# A Minibinder Against Coactosin-like Protein

The binder covers a largely helical surface of Coactosin-like protein from the melanogaster subgroup. Aliphatic and small polar side chains form the middle of this patch, charged residues line its edges, and a loop lies alongside. All structures and outcomes described here come from computation, and none from experiment.

The target sequence is: MSDGIEVEQLVESKPRRMPLATSLEKDSIREAYEDVRSDLTDTEWAVFKFDGAQIIVHARGQCFEEFRQQFGDSERAFGYIRIQMGDEMSKRKKFIFLTWIGQEVGVIQRAKMSTDKALIKDVLNNFAVELQAGVEAELDIELFREALNRAGGANYGTGIRDN

The starting design, a 76-residue minibinder, is: QLEEILERLVNNFERFMDLLDRASSEDGSSSSQRELAYLREQIERDMRELRARFPDDDEPTELVAFIEDPLARFAQ

Structure prediction before any mutation:
Amino acid sequence: MSDGIEVEQLVESKPRRMPLATSLEKDSIREAYEDVRSDLTDTEWAVFKFDGAQIIVHARGQCFEEFRQQFGDSERAFGYIRIQMGDEMSKRKKFIFLTWIGQEVGVIQRAKMSTDKALIKDVLNNFAVELQAGVEAELDIELFREALNRAGGANYGTGIRDN
Amino acid sequence: QLEEILERLVNNFERFMDLLDRASSEDGSSSSQRELAYLREQIERDMRELRARFPDDDEPTELVAFIEDPLARFAQ
């Protein structure tokens, strides 16, 4: 079939609405989500990335330093991570949903992240805090714990810094 | 300049979508509704400026086309 494309699609003179065909590899994403939440496995985090228009499970692991290494400057990604809170006598687990938008990501893909994250949040639907990051310095375990502490305390919505 | 308008448009769109998401999962306040209205107006101004000043540029044209659907959907 050498002529399967209709010419009218190619000669439209004004911008078309782009169909947003972002989809999920839903069963594997749900399985990774449940694995991170399980107290019966050692998995502490999962990272999800785009393979074309599909969001897929990219990696899972235990080590925070390995988690930090998953995110590139030219990439969009999501993270779901289990953080231990409290002390040795009163341990608690809290979960963070992370949206990663690397600094080299263009404006169209940045805009798409604002709509695409809703799709995956429907599956990754139980977390204490949602964070957005785009530079490696923001992927810091103490910053994550601070965000979780703010969410568990009063509902003020601002980070107050010592001056 | 084109780059500054694109950055402002995307920043405002990101904030608009974030505020919509929080409003749907929390009780919306009148200040949230006013901020949504303000952000919508700023986004629409930037889209009109891009259409007027850069009609032949692919990137602003594609960005405007992408944003237009979500913006229209939440006008109701």

From binder helix 1, Leu6, Val10, Phe13 and Met17 lie along the target between Val107 and Ser114. Binder Glu7, Asn11 and Glu14 engage target Arg110, and binder Asp21 pairs with target Lys121. From binder helix 3, Glu59, Glu62, Leu63 and Phe66 cover the target between Val107 and Thr115. Each trial is compared with the best design so far, called the template.

## The target loop

In trial 1, Ser25 to Lys, Asp69 to Gly and Arg73 to Tyr make for a better predicted binder against the target. Binder Gly69 gives up a salt bridge to target Arg17 and only grazes target Met18, while Tyr73 rests against that methionine where arginine had no lasting contact. Binder Lys25 sits near the like charge of target Lys121. The new nonpolar packing may outweigh these electrostatic costs, though no swap is tested alone. All three enter the template.

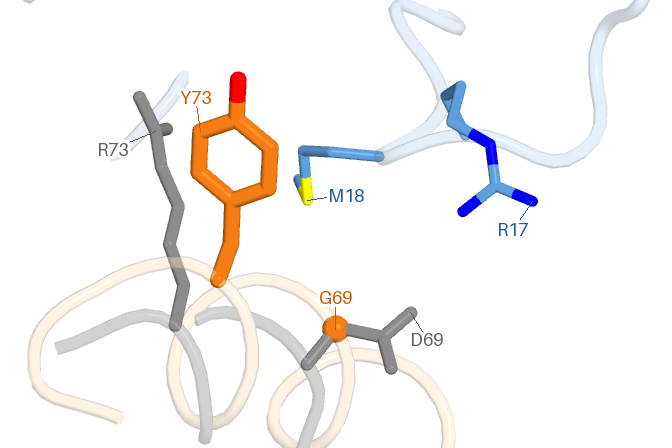
Binder Arg73 to Tyr and Asp69 to Gly beside target Arg17 and Met18, with old side chains gray, new ones orange and target residues blue. Here and below, any dashes link polar atoms that lie close in one sampled model; the discussion ignores those that don't recur across predictions.

## The helical face and its charged edge

The predicted outcome of trial 2, Val10 to Leu, Phe13 to Ile and Leu63 to Met, is a large loss relative to the template. The original residues cover target Val107, Ile108, Arg110, Ala111 and Ser114, whereas the variant cannot be placed reliably. Every replacement is hydrophobic, suggesting that shape matters here as well.

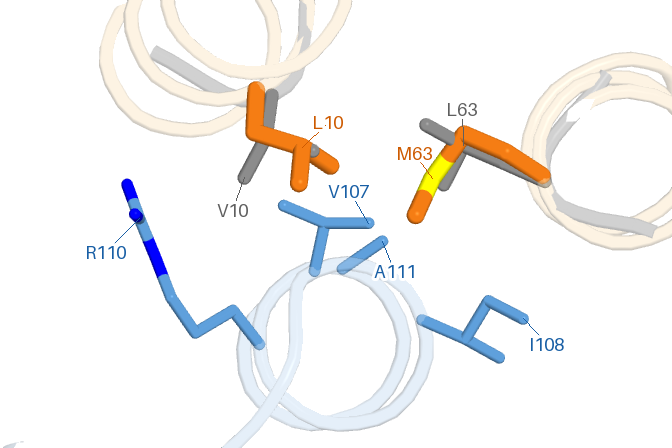
Binder Val10 to Leu and Leu63 to Met, overlaid on the template's pose, with target Val107, Ile108, Arg110 and Ala111.

Per the model, trial 3, Phe13 to Leu, Asp21 to Glu and Glu62 to Lys, probably lowers affinity sharply. No dependable binding arrangement emerges. The binder loses the ring covering target Ala111 and Ser114, lengthens the acid paired with target Lys121, and reverses a charge beside target Ile108. Lysine may be unwelcome on so basic a patch.

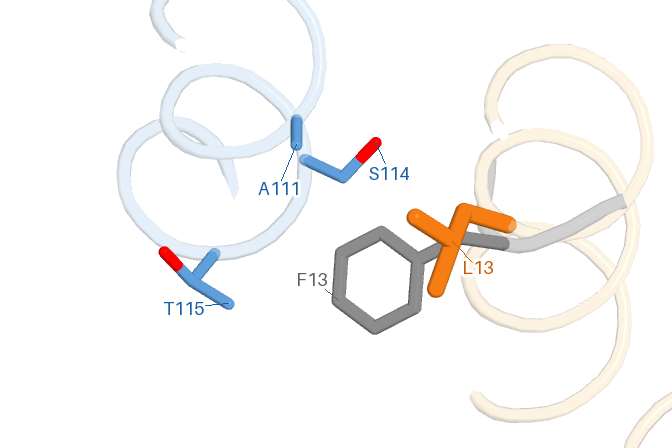
Binder Phe13 to Leu, overlaid on the template's pose, with target Ala111, Ser114 and Thr115.

Should the binder carry Glu7 to Arg, Leu63 to Ile and Phe66 to Asn, as in trial 4, its affinity is expected to fall steeply. Its placement is uncertain, but arginine could repel target Arg110, formerly a salt-bridge partner. Isoleucine branches differently beside target Val107 and Ile108, and small, polar asparagine seems a poor substitute for a ring spanning target Ala111, Lys112 and Thr115.

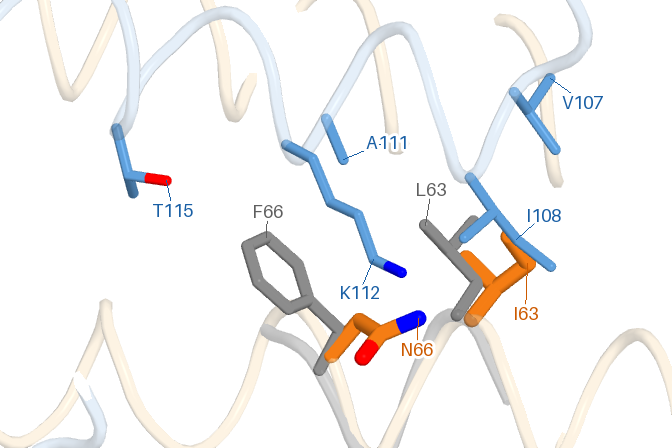
Binder Phe66 to Asn and Leu63 to Ile, overlaid on the template's pose, with target Val107, Ile108, Ala111, Lys112 and Thr115.

Trial 5 puts Val10 to Thr, Glu14 to Lys and Met17 to Ser in the binder: by prediction, a far poorer binder than the template. Hydroxyl groups replace nonpolar material that meets target Val107, Arg110 and Ser114, and lysine replaces an acid paired with that arginine. Weaker packing and repulsion are plausible, although the new contacts are unresolved.

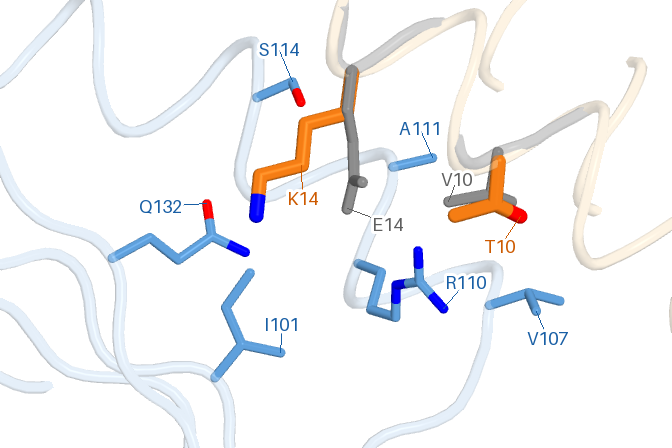
Binder Val10 to Thr and Glu14 to Lys, overlaid on the template's pose, with target Val107, Arg110, Ala111 and Ser114.

In trial 6, the computed affinity of the Glu14 to Asp, Glu62 to Asp and Phe66 to His variant comes out far behind the template. The binder shifts, and its Asp14 leaves target Arg110 for a hydrogen bond to target Ser114 and a salt bridge to target Lys117. Binder Asp62 still meets target Ile108. Binder His66 touches target Ile108 and Lys112 but loses Ala111 and Thr115, perhaps because its ring is smaller and more polar.

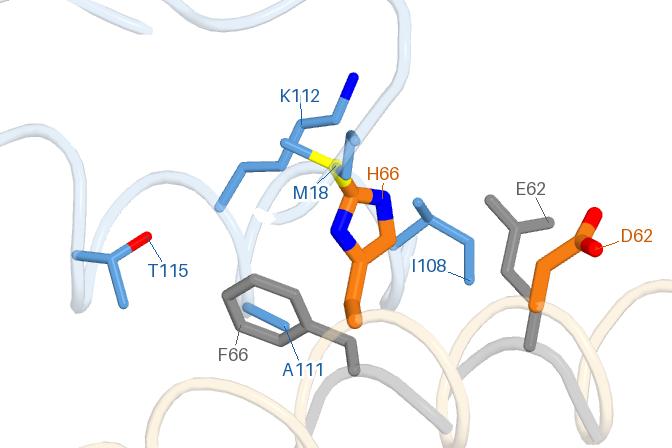
Binder Phe66 to His and Glu62 to Asp with target Met18, Ile108, Ala111, Lys112 and Thr115.

In trial 7, Glu14 to Arg, Asp21 to Lys and Phe66 to Ser make for a much worse predicted binder. The acids paired with target Arg110 and Lys121 become bases, and the ring over target Ala111 disappears. Repulsion and lost packing could both explain why the variant finds no convincing position.

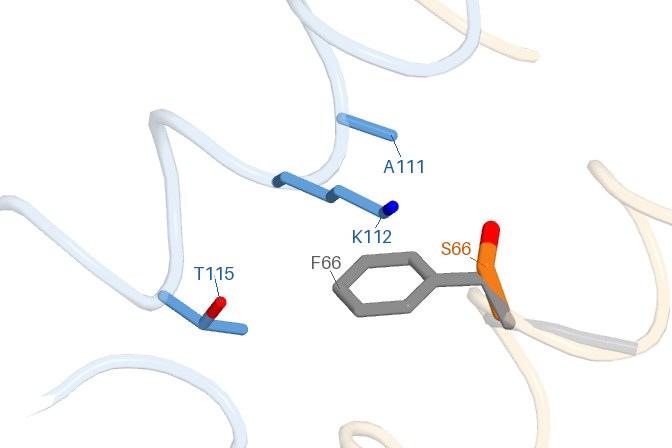
Binder Phe66 to Ser, overlaid on the template's pose, with target Ala111, Lys112 and Thr115.

For trial 8, Glu59 to Val, Phe66 to Tyr and Gly69 to Phe, the modelled outcome against the template is a heavy loss. Valine shortens the side chain meeting target Val107, tyrosine adds a hydroxyl to the ring on target Ala111, and phenylalanine adds bulk near target Met18. Crowding is possible, but the complex is too uncertain to show it.

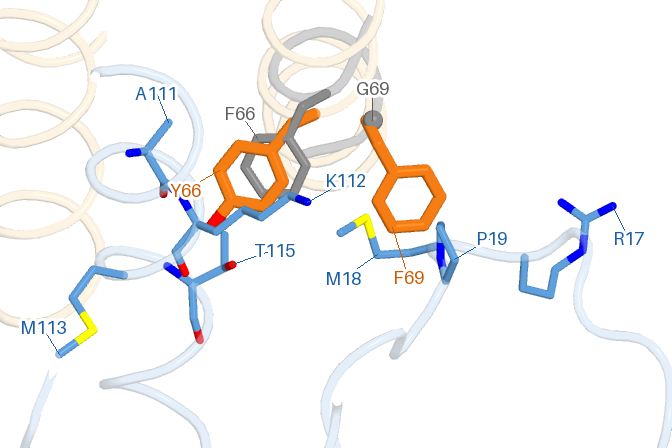
Binder Phe66 to Tyr and Gly69 to Phe, overlaid on the template's pose, with target Arg17, Met18, Ala111, Lys112 and Thr115.

## Around target Val107 and Arg110

Per the model, trial 9, Leu6 to Tyr, Glu59 to Ala and Glu62 to Gly, probably cuts affinity greatly. The original side chains flank target Val107 and Ile108, and the variant has no well-defined placement. Trimming the glutamates plausibly removes packing and favorable charge, while glycine may also loosen binder helix 3.

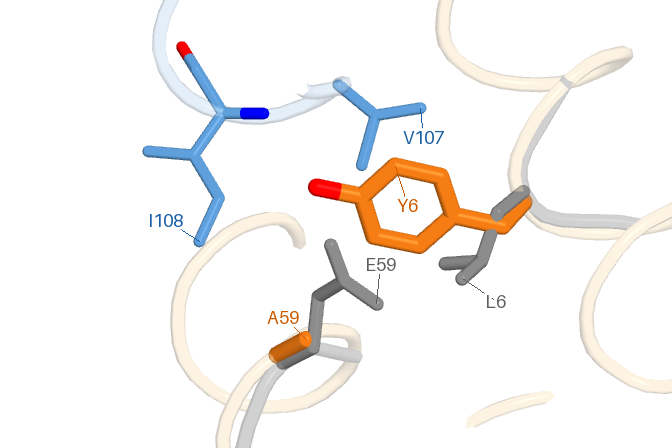
Binder Leu6 to Tyr and Glu59 to Ala, overlaid on the template's pose, with target Val107 and Ile108.

Should the binder carry the swaps of trial 10, Leu6 to Val, Val10 to Leu and Tyr73 to Gln, its predicted affinity drops markedly. Binder Val6 keeps target Val107, and binder Leu10 adds target Ala111 to its contacts. However, binder Gln73 lets go of target Met18, and the salt bridges from binder Glu14 and Asp21 vanish. The larger leucine may disturb how helix 1 sits.

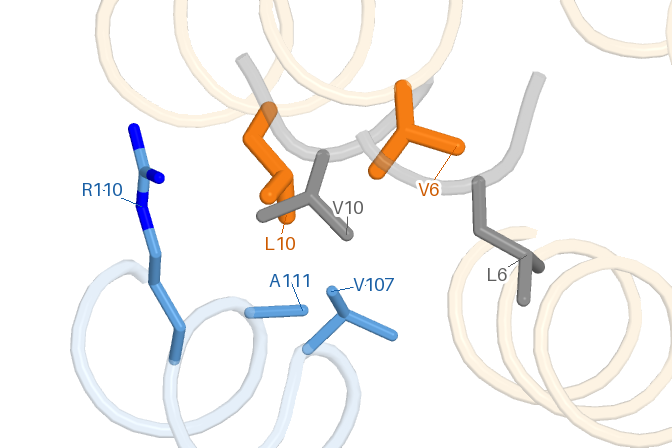
Binder Val10 to Leu and Leu6 to Val with target Val107, Arg110 and Ala111.

Trial 11 brings Glu7 to Val, Lys25 to Val and Phe66 to Asn: as modelled, likely a much poorer binder than the template. Its bound geometry is unresolved. Any relief from removing the positive charge near target Lys121 seems outweighed by losing an acidic partner for target Arg110 and the ring over target Ala111.

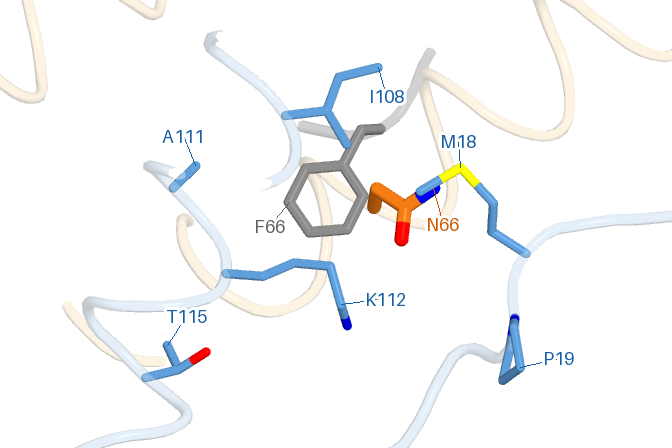
Binder Phe66 to Asn with target Met18, Pro19, Ile108, Ala111, Lys112 and Thr115.

## Across the helix and loop

In trial 12, the predicted affinity of the Asn11 to Asp, Gly69 to Trp and Tyr73 to Met variant comes out behind the template. Binder Asp11 turns a hydrogen bond with target Arg110 into a salt bridge, and binder Trp69 lies against target Arg16 and Met18. Yet the binder shifts, and its Met73 fails to keep the tyrosine's contact with target Met18. The new interactions apparently do not compensate.

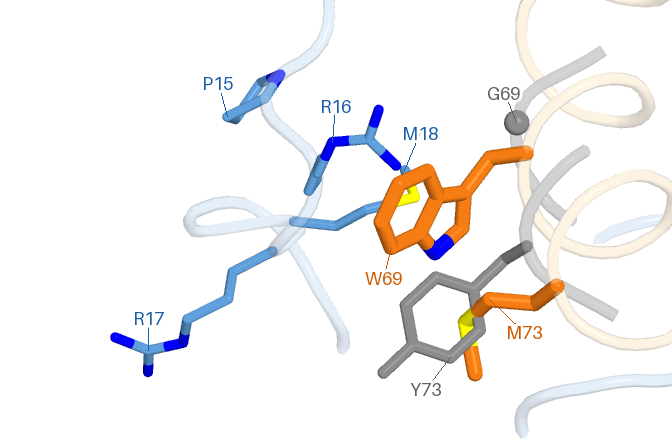
Binder Tyr73 to Met and Gly69 to Trp with target Pro15, Arg16, Arg17 and Met18.

In trial 13, Asn11 to Leu, Phe13 to Gln and Tyr73 to Phe make for a far worse computed binder. No trustworthy complex results. Leucine cannot keep the side-chain hydrogen bond to target Arg110, and glutamine replaces the ring on target Ala111 and Ser114 with a polar amide. Either seems more disruptive than removing a hydroxyl near target Met18.

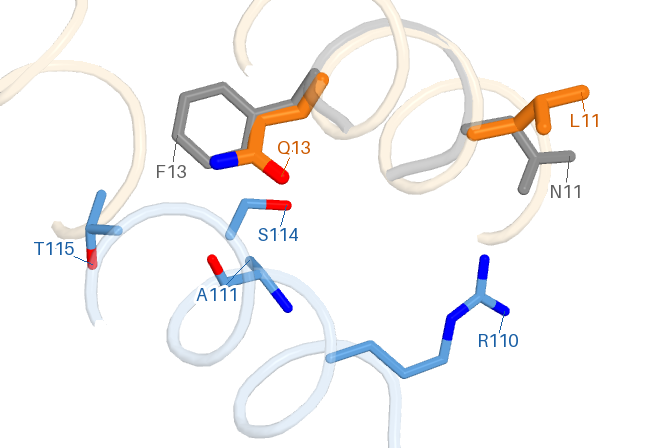
Binder Phe13 to Gln and Asn11 to Leu, overlaid on the template's pose, with target Arg110, Ala111, Ser114 and Thr115.

The predicted outcome of trial 14, Glu62 to Asp, Leu63 to Tyr and Phe66 to Leu, is a large loss against the template. Binder helix 3 gains bulk beside target Val107 and Ile108 and loses it over target Ala111. This may mismatch the target's contours, though the variant's contacts cannot be established.

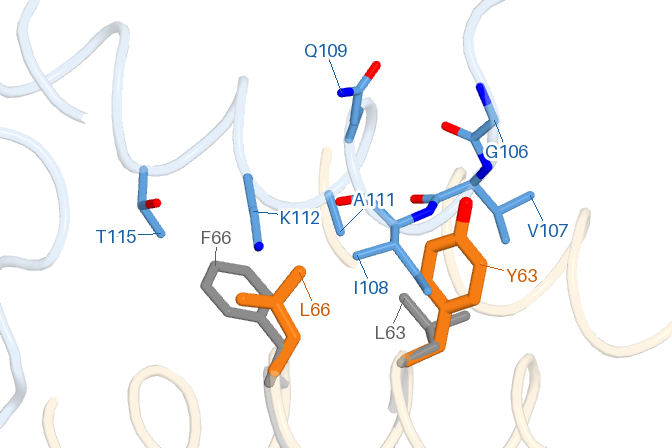
Binder Phe66 to Leu and Leu63 to Tyr, overlaid on the template's pose, with target Val107, Ile108, Ala111, Lys112 and Thr115.

Per the model, trial 15, Glu7 to His, Asp21 to Tyr and Phe66 to Val, probably lowers affinity. Binder His7 and Tyr21 trade salt bridges for packing against target Val107 and Lys121, respectively. Binder Val66 keeps target Ala111 and Lys112 but misses Thr115, and binder Leu6 leaves target Val107. Binder Ile67 now meets target Ala111, perhaps partly making up for the missing ring.

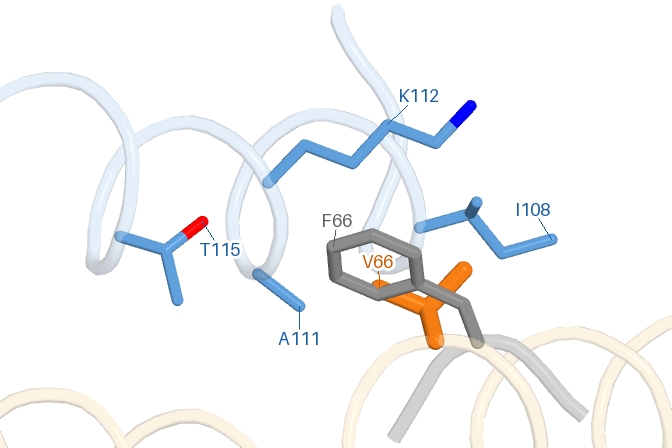
Binder Phe66 to Val with target Ile108, Ala111, Lys112 and Thr115.

Should the binder carry Leu6 to Glu, Asp18 to Glu and Glu59 to Asp, as in trial 16, its affinity is expected to fall sharply. Binder Glu6 still touches target Val107, setting a charged residue against a nonpolar one. Binder Glu18 loses the aspartate's salt bridge to target Lys117, and binder Asp59 leaves target Val107 to brush Ile108. The length of an acid may therefore matter alongside its charge.

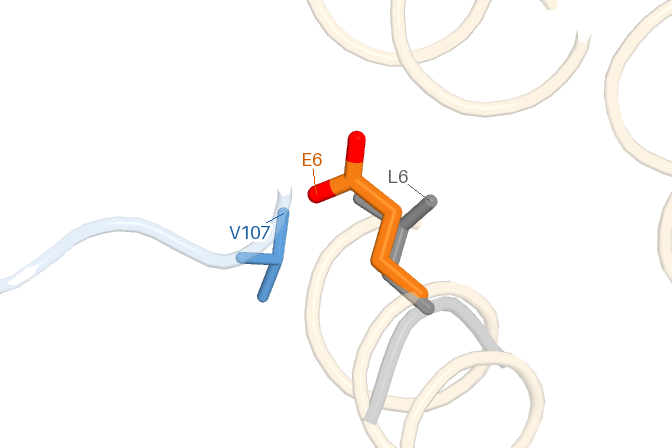
Binder Leu6 to Glu with target Val107.

Trial 17 brings Glu14 to Asp, Met17 to Ile and Pro70 to Val: by prediction, likely a better binder than the template. Binder Asp14 exchanges target Arg110 for a hydrogen bond to target Ser114 and a salt bridge to target Lys117. Binder Ile17 covers target Thr115 as well as Ser114, and binder Val70 adds target Pro19 to Met18 and Thr115. Elsewhere, binder Lys25 pairs with target Asp122, while binder Asp21 and Phe66 reach target Ala118 and Pro19, respectively. Binder Leu6 and Val10 release target Val107, and binder Glu7 loses its salt bridge, so the grip appears to move along helix 1. Since Asp14 makes the same contacts in the unfavorable trial 6, it does not ensure a gain. All three swaps are kept.

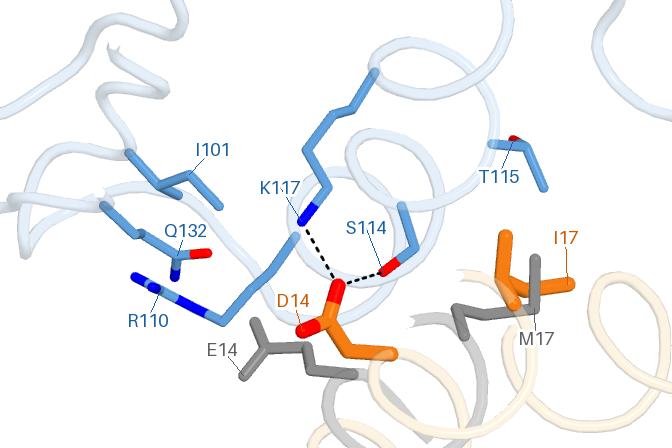
Binder Glu14 to Asp and Met17 to Ile with target Arg110, Ser114, Thr115 and Lys117.

## The whole interface

The best design combines the swaps of trials 1 and 17. It has a confidently modelled interface and is predicted to bind far better than the start.

Its sequence is: QLEEILERLVNNFDRFIDLLDRASKEDGSSSSQRELAYLREQIERDMRELRARFPDDDEPTELVAFIEGVLAYFAQ

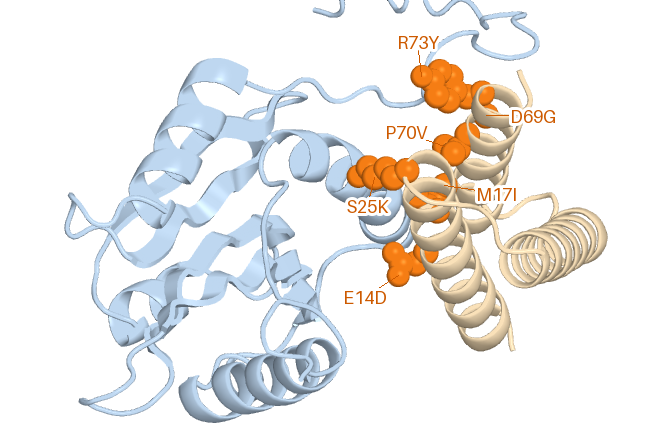
The final complex, with the target pale blue, the binder pale orange and side chains that differ from the start as orange spheres.

Because swaps always come in groups, preferences at single positions are inferences. The predictions favor a closely fitted hydrophobic center: binder Phe13 and Phe66 around target Ala111, with binder Val10 against target Arg110 and binder Leu63 against target Ile108. Every trial altering one of these fares worse, even with similar side chains. Beside this center, they favor branched nonpolar residues, binder Ile17 and Val70, on target Thr115, and aromatic rings, binder Tyr73 and Phe74, on target Met18.

At the edges, the favored binder has a short acid at position 14 for target Ser114 and Lys117, aspartate at 21 beside target Ala118, lysine at 25 for target Asp122, and glutamates at 59 and 62 that reach target Val107 and Ile108. The predictions argue against making the center smaller, bulkier or more polar, removing the ring at binder position 73, or turning the binder's acids into bases opposite this largely positive surface.